Mutations in a minibinder against ATG12

The target is the ubiquitin-like protein ATG12.

Target sequence: MADNEETAVPVESTTSVTGEKKKVDLLLKSAGDAPILKKKKWSVDPDKKVVWVIDFLRRYLKCQPSESLFIYVNQAFVPSADQSIRNLYQCFAADGKLVLYYCKTPAWG

Starting binder sequence: SLVRQLRVVLENVDSNDITAIDNAFQSVFAANPGVTESMKRRIFPLGVDYLRSDAGTRLDVIREARRVARQTGDVDVRRFAQLVIDMARNQ

Computed backbone of the complex, before any changes:
Amino acid sequence: MADNEETAVPVESTTSVTGEKKKVDLLLKSAGDAPILKKKKWSVDPDKKVVWVIDFLRRYLKCQPSESLFIYVNQAFVPSADQSIRNLYQCFAADGKLVLYYCKTPAWG
Amino acid sequence: SLVRQLRVVLENVDSNDITAIDNAFQSVFAANPGVTESMKRRIFPLGVDYLRSDAGTRLDVIREARRVARQTGDVDVRRFAQLVIDMARNQ
């Protein structure tokens, strides 16, 4: 019953014994006319999508409904809104963090 | 109770984790169905400003909270702004 659980489980058989998800370190940088964040370092659940990050920023920056907010990587790559932070981190992370740019204009920042 | 629940968020959430921050605020809003979108637009950014503040930005947060308190017609938004002022002044 429940008493044998701790006997069967104490080994490090699971790398995530508690099942906690590893967070991704983000560095959010403004481009163009977007407001500069005083603290650019954040962490996020890697299963979140780019659209969620856009929505979070829109709410925090108080974007009007008519304003656009764009996120891109490496100045030119605009990821799909459905792309996960996990996949972007795997592909583009450097020094243990994922750098994302946000801007209000569709052109470069 | 909205403001009391928001205080608990400001006191307990991991201020670096935007997923945790958003989940905490959304849970408070869901528990308080009288909160309008207009109220959320004032509460959420100010709450995040406080959570991300430090000694170098504390006065900016207080200034913004005072602006919100003066401009809002909503009692709960004003009470929340005053809470932020109090918490930022006390660290």
């Amino acid at each position: 019953m429940a008493d044998n659980e701790e006997t069967a489980v104490p080994v490090e058989s699971t790398t995530s014994v508690t099942g906690e998800k590893k967070k991704v370190d983000l560095l959010l940088k403004s481009a163009g006319d977007a407001p500069i964040l005083k603290k650019k370092k954040w962490s996020v659940d890697p299963d979140k999508k780019v659209v969620w990050v856009i929505d979070f920023l829109r709410r925090y920056l108080k974007c009007q409904p008519s304003e656009s907010l764009f996120i891109y990587v490496n100045q030119a790559f605009v990821p799909s809104a459905d792309q996960s932070i996990r996949n972007l981190y795997q592909c583009f992370a450097a020094d243990g963090k994922l750098v994302l740019y946000y801007c209000k204009t569709p052109a470069w920042g | 109770s909205l403001v009391r629940q928001l205080r608990v968020v400001l006191e307990n959430v991991d201020s670096n984790d935007i997923t945790a921050i958003d989940n905490a605020f959304q849970s408070v809003f869901a528990a308080n169905p009288g909160v309008t979108e207009s109220m959320k637009r004032r509460i959420f950014p100010l709450g995040v400003d406080y959570l991300r503040s430090d000694a170098g930005t504390r006065l900016d947060v207080i200034r913004e909270a005072r602006r919100v308190a003066r401009q809002t017609g909503d009692v709960d938004v004003r009470r929340f702004a005053q809470l932020v002022i109090d918490m930022a002044r006390n660290q």

Every structure and outcome here comes from computation, not from experiment.

Trial 1. Mutating the binder from F to Y at position 44 and T to W at position 57 gives a predicted loss. Y44, in helix 3, still packs on target F56, R59 and Y60, and loop residue W57 still meets target K38. Elsewhere, binder D49 gains packing on target Y60, but D22 loses its packing on target F56 and D60 its salt bridge with target K38. The larger side chains may disturb the surrounding fit.

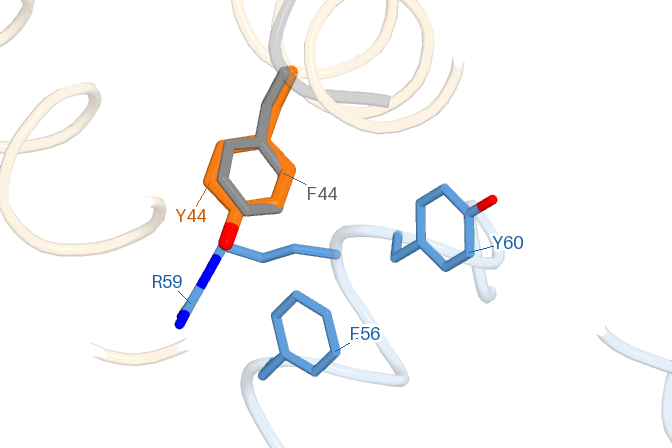
F to Y at position 44 beside target F56, R59 and Y60, with the old side chain gray, the new one orange and target residues blue. These views use one predicted model apiece and draw its polar contacts as dashes; the discussion ignores those that don't recur across predictions.

Trial 2. D to E at position 22 and T to S at position 57 bring a large predicted loss. D22, in helix 2, packs on target W52 and F56, hydrogen bonds to W52 and forms a salt bridge with R59. E22 keeps the salt bridge and W52 packing but loses the rest, while S57 still touches target K38. Charge alone seems insufficient at 22, where length may also matter.

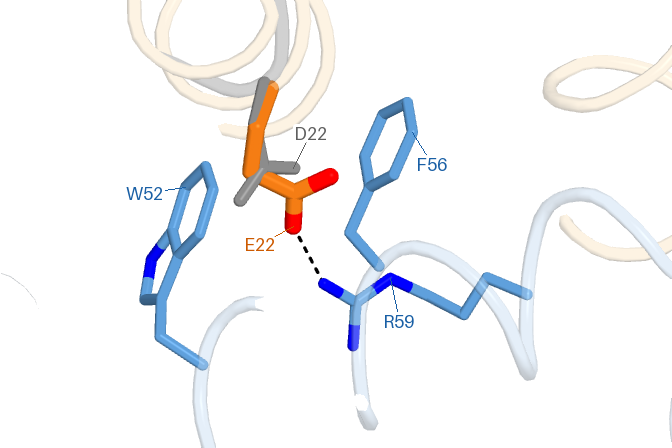
D to E at position 22, with target W52, F56 and R59.

Trial 3. With I to S at position 18 and D to S at position 22, the predicted loss is large, and the binder cannot be placed reliably. I18, in helix 2, nestles against target W42, V44, W52 and F56, and its backbone hydrogen bonds to that of S43. Serine would leave this hydrophobic patch poorly covered, and at 22 it removes the charge facing target R59.

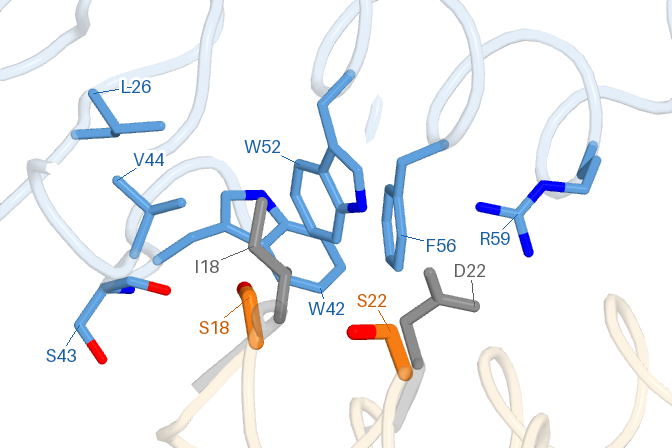
Serines at 18 and 22, overlaid on the earlier pose, near target W42, V44, W52, F56 and R59.

Trial 4. T to W at position 19 and D to Y at position 54 produce a large predicted loss and an uncertain binding mode. T19, in helix 2, packs on target D45 and hydrogen bonds to its backbone, a close fit that tryptophan probably cannot copy. Tyrosine also removes the charge that pairs loop residue D54 with target K39.

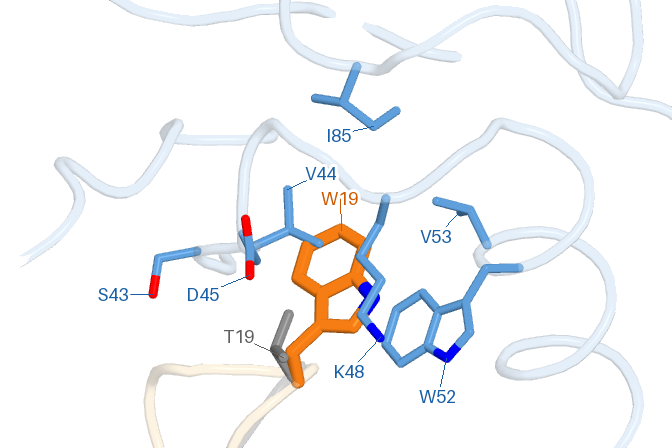
T to W at position 19, overlaid on the earlier pose, near target V44, D45, K48 and W52.

Trial 5. The pair D to T at position 22 and F to A at position 44 causes a large predicted loss, with no dependable model of the complex. Both original residues contact target F56 and R59, so this patch presumably loses an aromatic cover and a charge partner together.

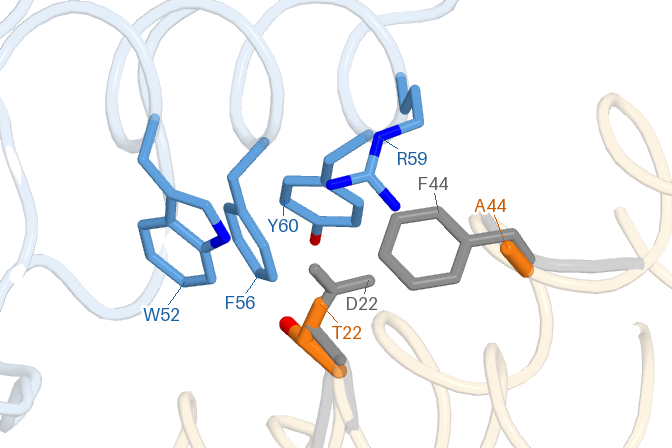
Threonine at 22 and alanine at 44, overlaid on the earlier pose, with target W52, F56, R59 and Y60.

Trial 6. For T to Y at position 19 and V to M at position 48, the result is a large predicted loss without a settled pose. A ring again replaces the small hydroxyl-bearing side chain beside target D45. V48, in helix 3, packs on target W42 and Y60, where the longer methionine may fit poorly.

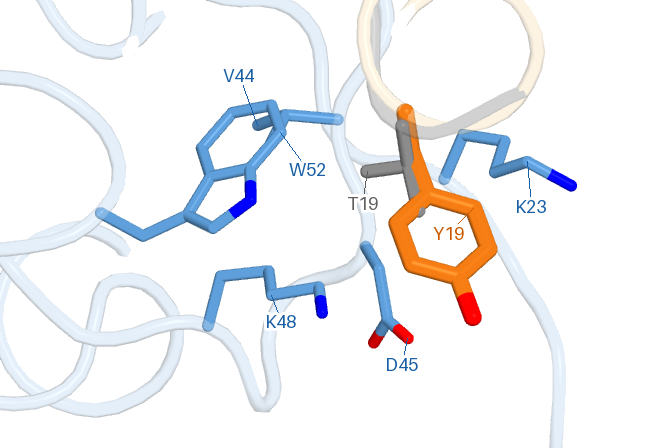
T to Y at position 19, near target V44, D45, K48 and W52.

Trial 7. D to A at position 22 and R to Y at position 41 lead to a large predicted loss and leave the binder's placement unclear. R41, in helix 3, only grazes target K62. Alanine cannot make the polar contacts of D22 with target W52 and R59, so it is the likelier cause.

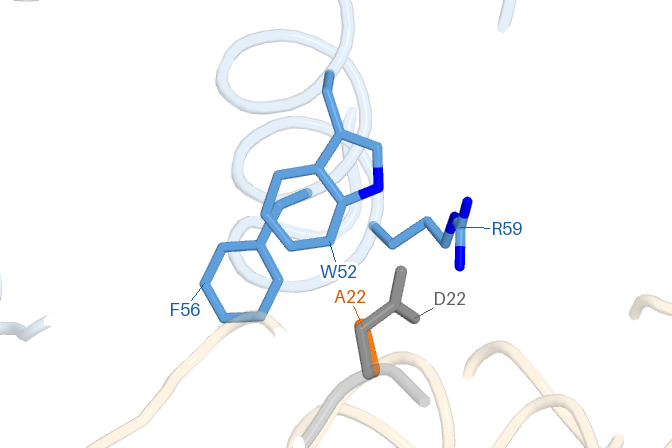
D to A at position 22, with target W52, F56 and R59.

Trial 8. Changing D to L at position 22 and P to E at position 45 yields a large predicted loss, with no trustworthy pose. Leucine could pack on the target's aromatic rings but cannot pair with its R59. P45, in helix 3, rests on target Y60 and K62, and a flexible acid may be a poor substitute for its compact ring.

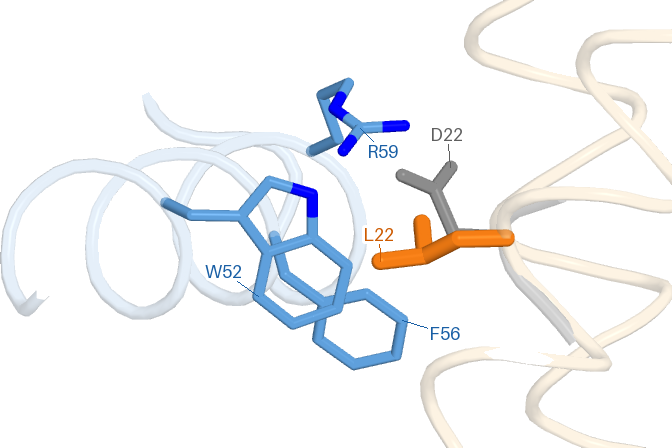
D to L at position 22, overlaid on the earlier pose, with target W52, F56 and R59.

Trial 9. V to P at position 8 and R to Y at position 41 give a predicted gain. Position 8, in helix 1, has no lasting target contact either way. Y41 packs on target K62 and hydrogen bonds to its backbone, and binder D49 gains packing on target Y60. A neutral ring plausibly suits the lysine better than another positive charge does, though an indirect effect of P8 is possible. Both mutations enter the running best, and the result strengthens the suspicion of A22 in trial 7.

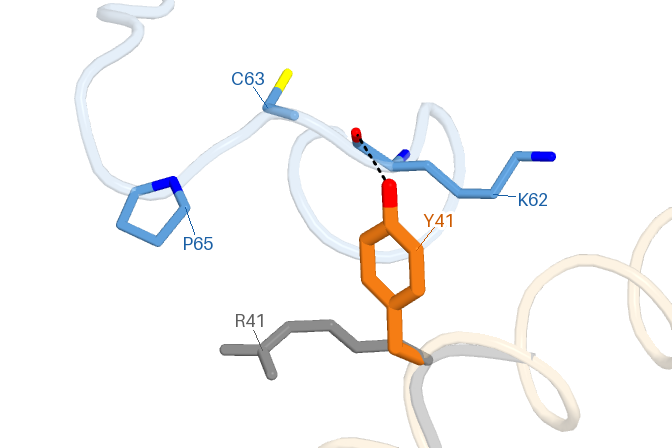
R to Y at position 41, with target K62, C63 and P65.

Trial 10. T to A at position 19 and P to D at position 45 incur a large predicted loss, and the binding mode is unresolved. Alanine lacks a hydroxyl to offer the backbone of target D45, so bulk is probably not the only concern at 19. An acid at 45 again fails to rescue the design, despite the nearby target K62.

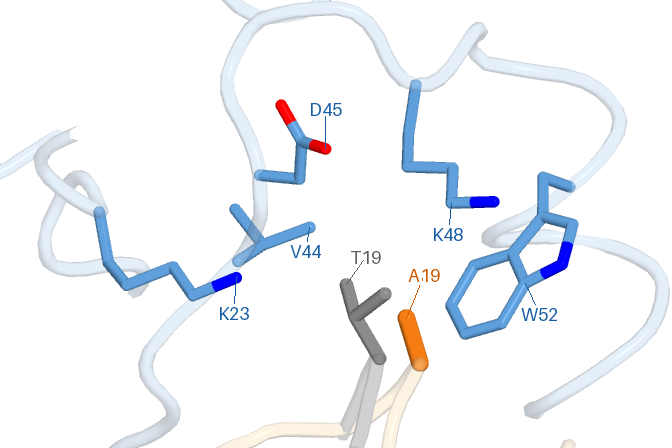
T to A at position 19, near target V44, D45, K48 and W52.

Trial 11. Under I to Y at position 18 and F to W at position 44, the design takes a large predicted loss and has no reliable placement. Both original side chains pack on target F56, and enlarging them may crowd that shared surface. Alongside trials 3 and 5, this suggests that these sites need a particular size and shape.

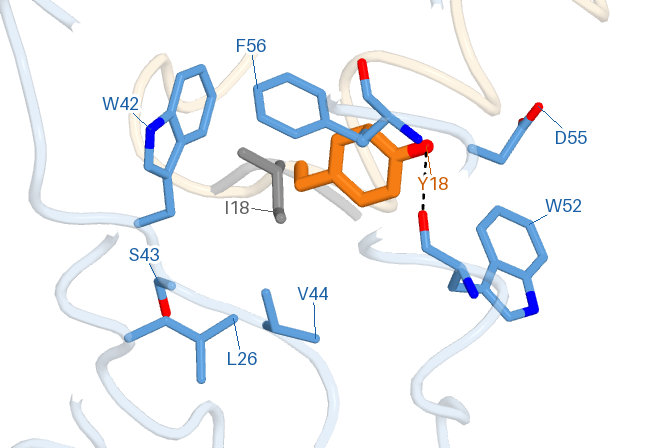
I to Y at position 18, among target L26, W42, V44, W52 and F56.

Trial 12. D to Y at position 17 and D to R at position 60 result in a large predicted loss with an uncertain pose. Loop residue D17 forms a salt bridge with target K23, as D60 in helix 4 does with target K38 in the starting design. Both acids disappear, and the new arginine may repel K38.

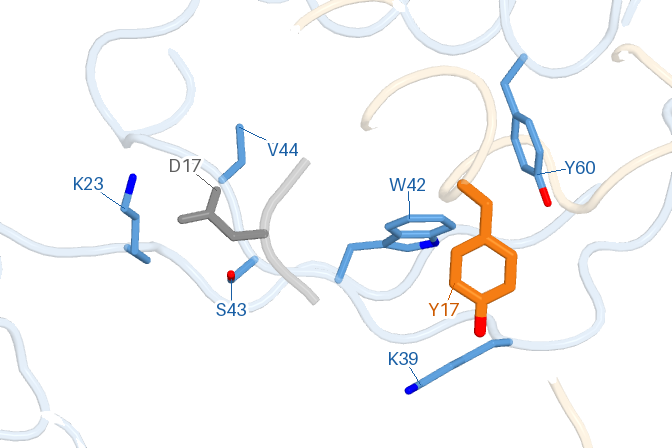
D to Y at position 17, overlaid on the earlier pose, near target K23, W42 and S43.

Trial 13. F to Y at position 44 and P to Y at position 45 make for a large predicted loss, and no convincing complex emerges. Y44 still allowed a pose in trial 1, so the further damage may come from Y45, or from two adjacent tyrosines crowding target Y60.

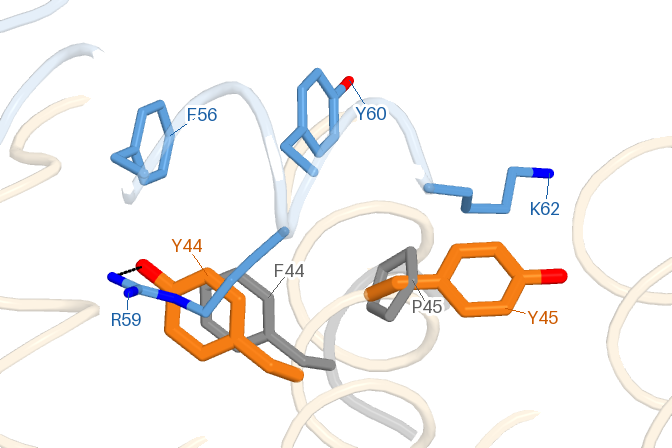
Tyrosines at 44 and 45, with target F56, R59, Y60 and K62.

Trial 14. S to A at position 15 and R to A at position 52 deliver a predicted gain. Loop residue 15, which brushed target W42, now also brushes K39. In helix 3, A52 keeps the packing on target W42 but gives up arginine's contacts with K39 and the K41 backbone. Binder D49 gains packing and a salt bridge with target K38, and V48 shifts from target W42 to F56. Binder F44 loses target Y60, and N16 loses a hydrogen bond to S43 while keeping the one between their backbones. Removing a long cation from this lysine-rich stretch may let the binder settle better, although neither mutation is tested alone. Both join the running best.

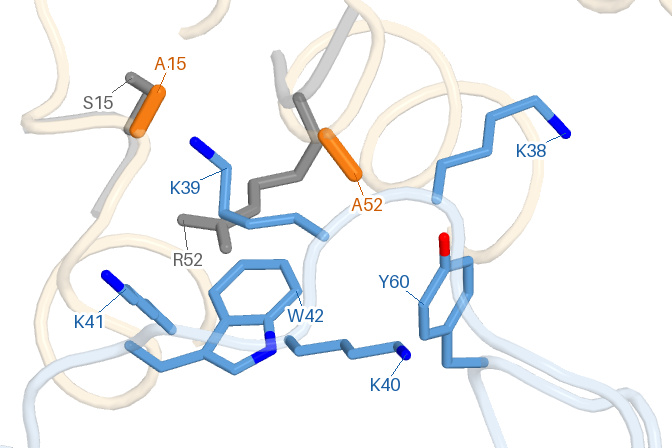
R to A at position 52 and S to A at position 15, near target K38, K39, K41 and W42.

Trial 15. N to F at position 16 and R to Q at position 42 leave the prediction essentially unchanged. Loop residue 16 trades a hydrogen bond to target K39 for packing and keeps its backbone bond to S43. Q42, in helix 3, replaces a like-charge approach to target K62 with a hydrogen bond, and binder A15 and L51 gain backbone hydrogen bonds to target K39. It is unclear why these additions bring no benefit, and the running best stands.

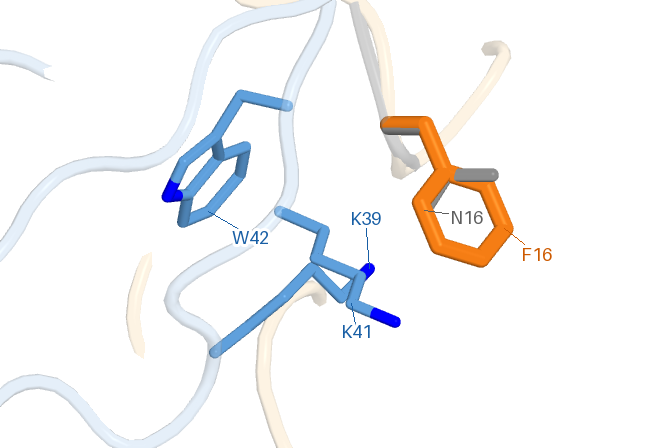
N to F at position 16, with target K39, K41 and W42.

Trial 16. With D to K at position 22 and A to D at position 52 comes a large predicted loss and no well-defined pose. Lysine would turn the salt bridge with target R59 into repulsion, while aspartate puts a charge where alanine lay against the ring of target W42.

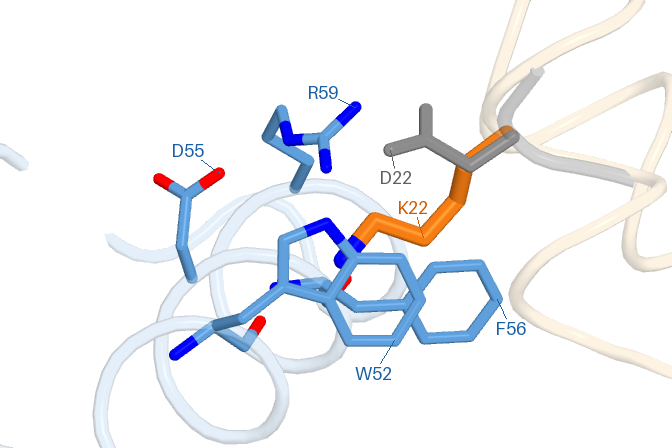
D to K at position 22, overlaid on the earlier pose, with target W52, D55, F56 and R59.

Trial 17. A to L at position 15 and Y to Q at position 41 have little predicted effect. L15 gains a backbone hydrogen bond to target K39. Q41 only skims target K62, giving up tyrosine's packing there and its hydrogen bonds to the K62 backbone and Q64, but binder R42 no longer sits near the like charge of K62. These changes may offset each other, and neither mutation is kept.

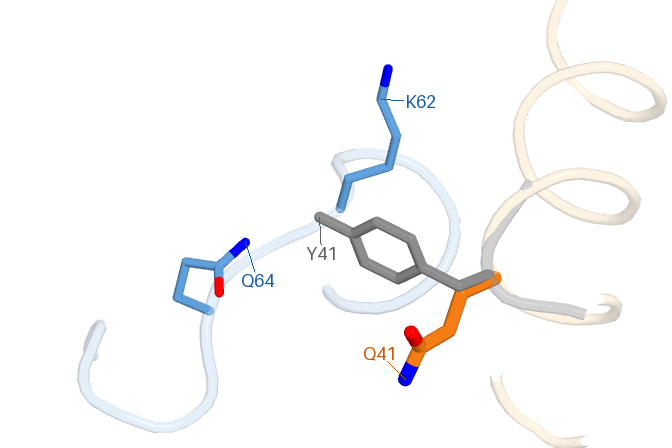
Y to Q at position 41, with target K62 and Q64.

Trial 18. I to S at position 21 and P to W at position 45 show a large predicted loss, with the binder's position in doubt. I21, in helix 2, has only slight contact with target W42, though it may support the binder's fold. Tryptophan, like the earlier replacements at 45, probably cannot match proline's fit on target Y60 and K62.

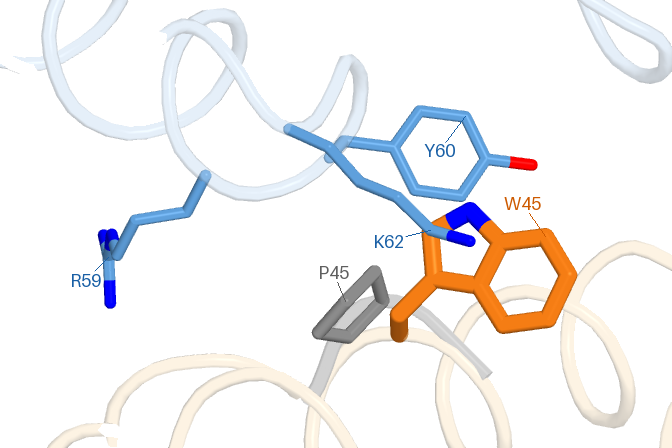
P to W at position 45, with target R59, Y60 and K62.

The best design overall comes from trial 14 and carries P8, A15, Y41 and A52. It shows a large predicted gain over the start, with a confidently modelled interface.

Final binder sequence: SLVRQLRPVLENVDANDITAIDNAFQSVFAANPGVTESMKYRIFPLGVDYLASDAGTRLDVIREARRVARQTGDVDVRRFAQLVIDMARNQ

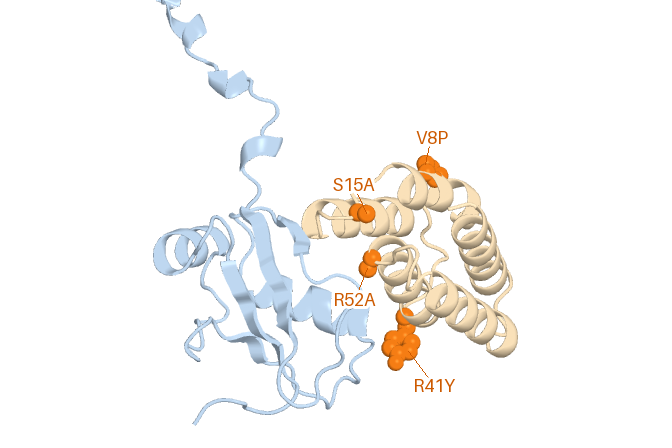
The final complex, with the target pale blue, the binder pale orange and the mutated side chains as orange spheres.

The predictions favor a binder that closely covers the target's W42, V44, W52, F56 and Y60. That means a branched hydrophobic side chain at binder position 18, phenylalanine at 44, and compact proline and valine at 45 and 48. The backbones of 16 and 18 pair with target S43, threonine at 19 reaches the target D45 backbone, and aspartates at 17, 22 and 49 meet target K23, R59 and K38.

Around the target's lysines, the predictions lean toward neutral residues, with alanine at 52 and tyrosine or perhaps glutamine at 41. Positions 15, 16 and 42 appear tolerant. Replacing D22 or P45, or resizing 18, 19 or 44, is best avoided, since every such variant brings a predicted loss. All mutations come in pairs, however, so these single-position preferences remain inferences.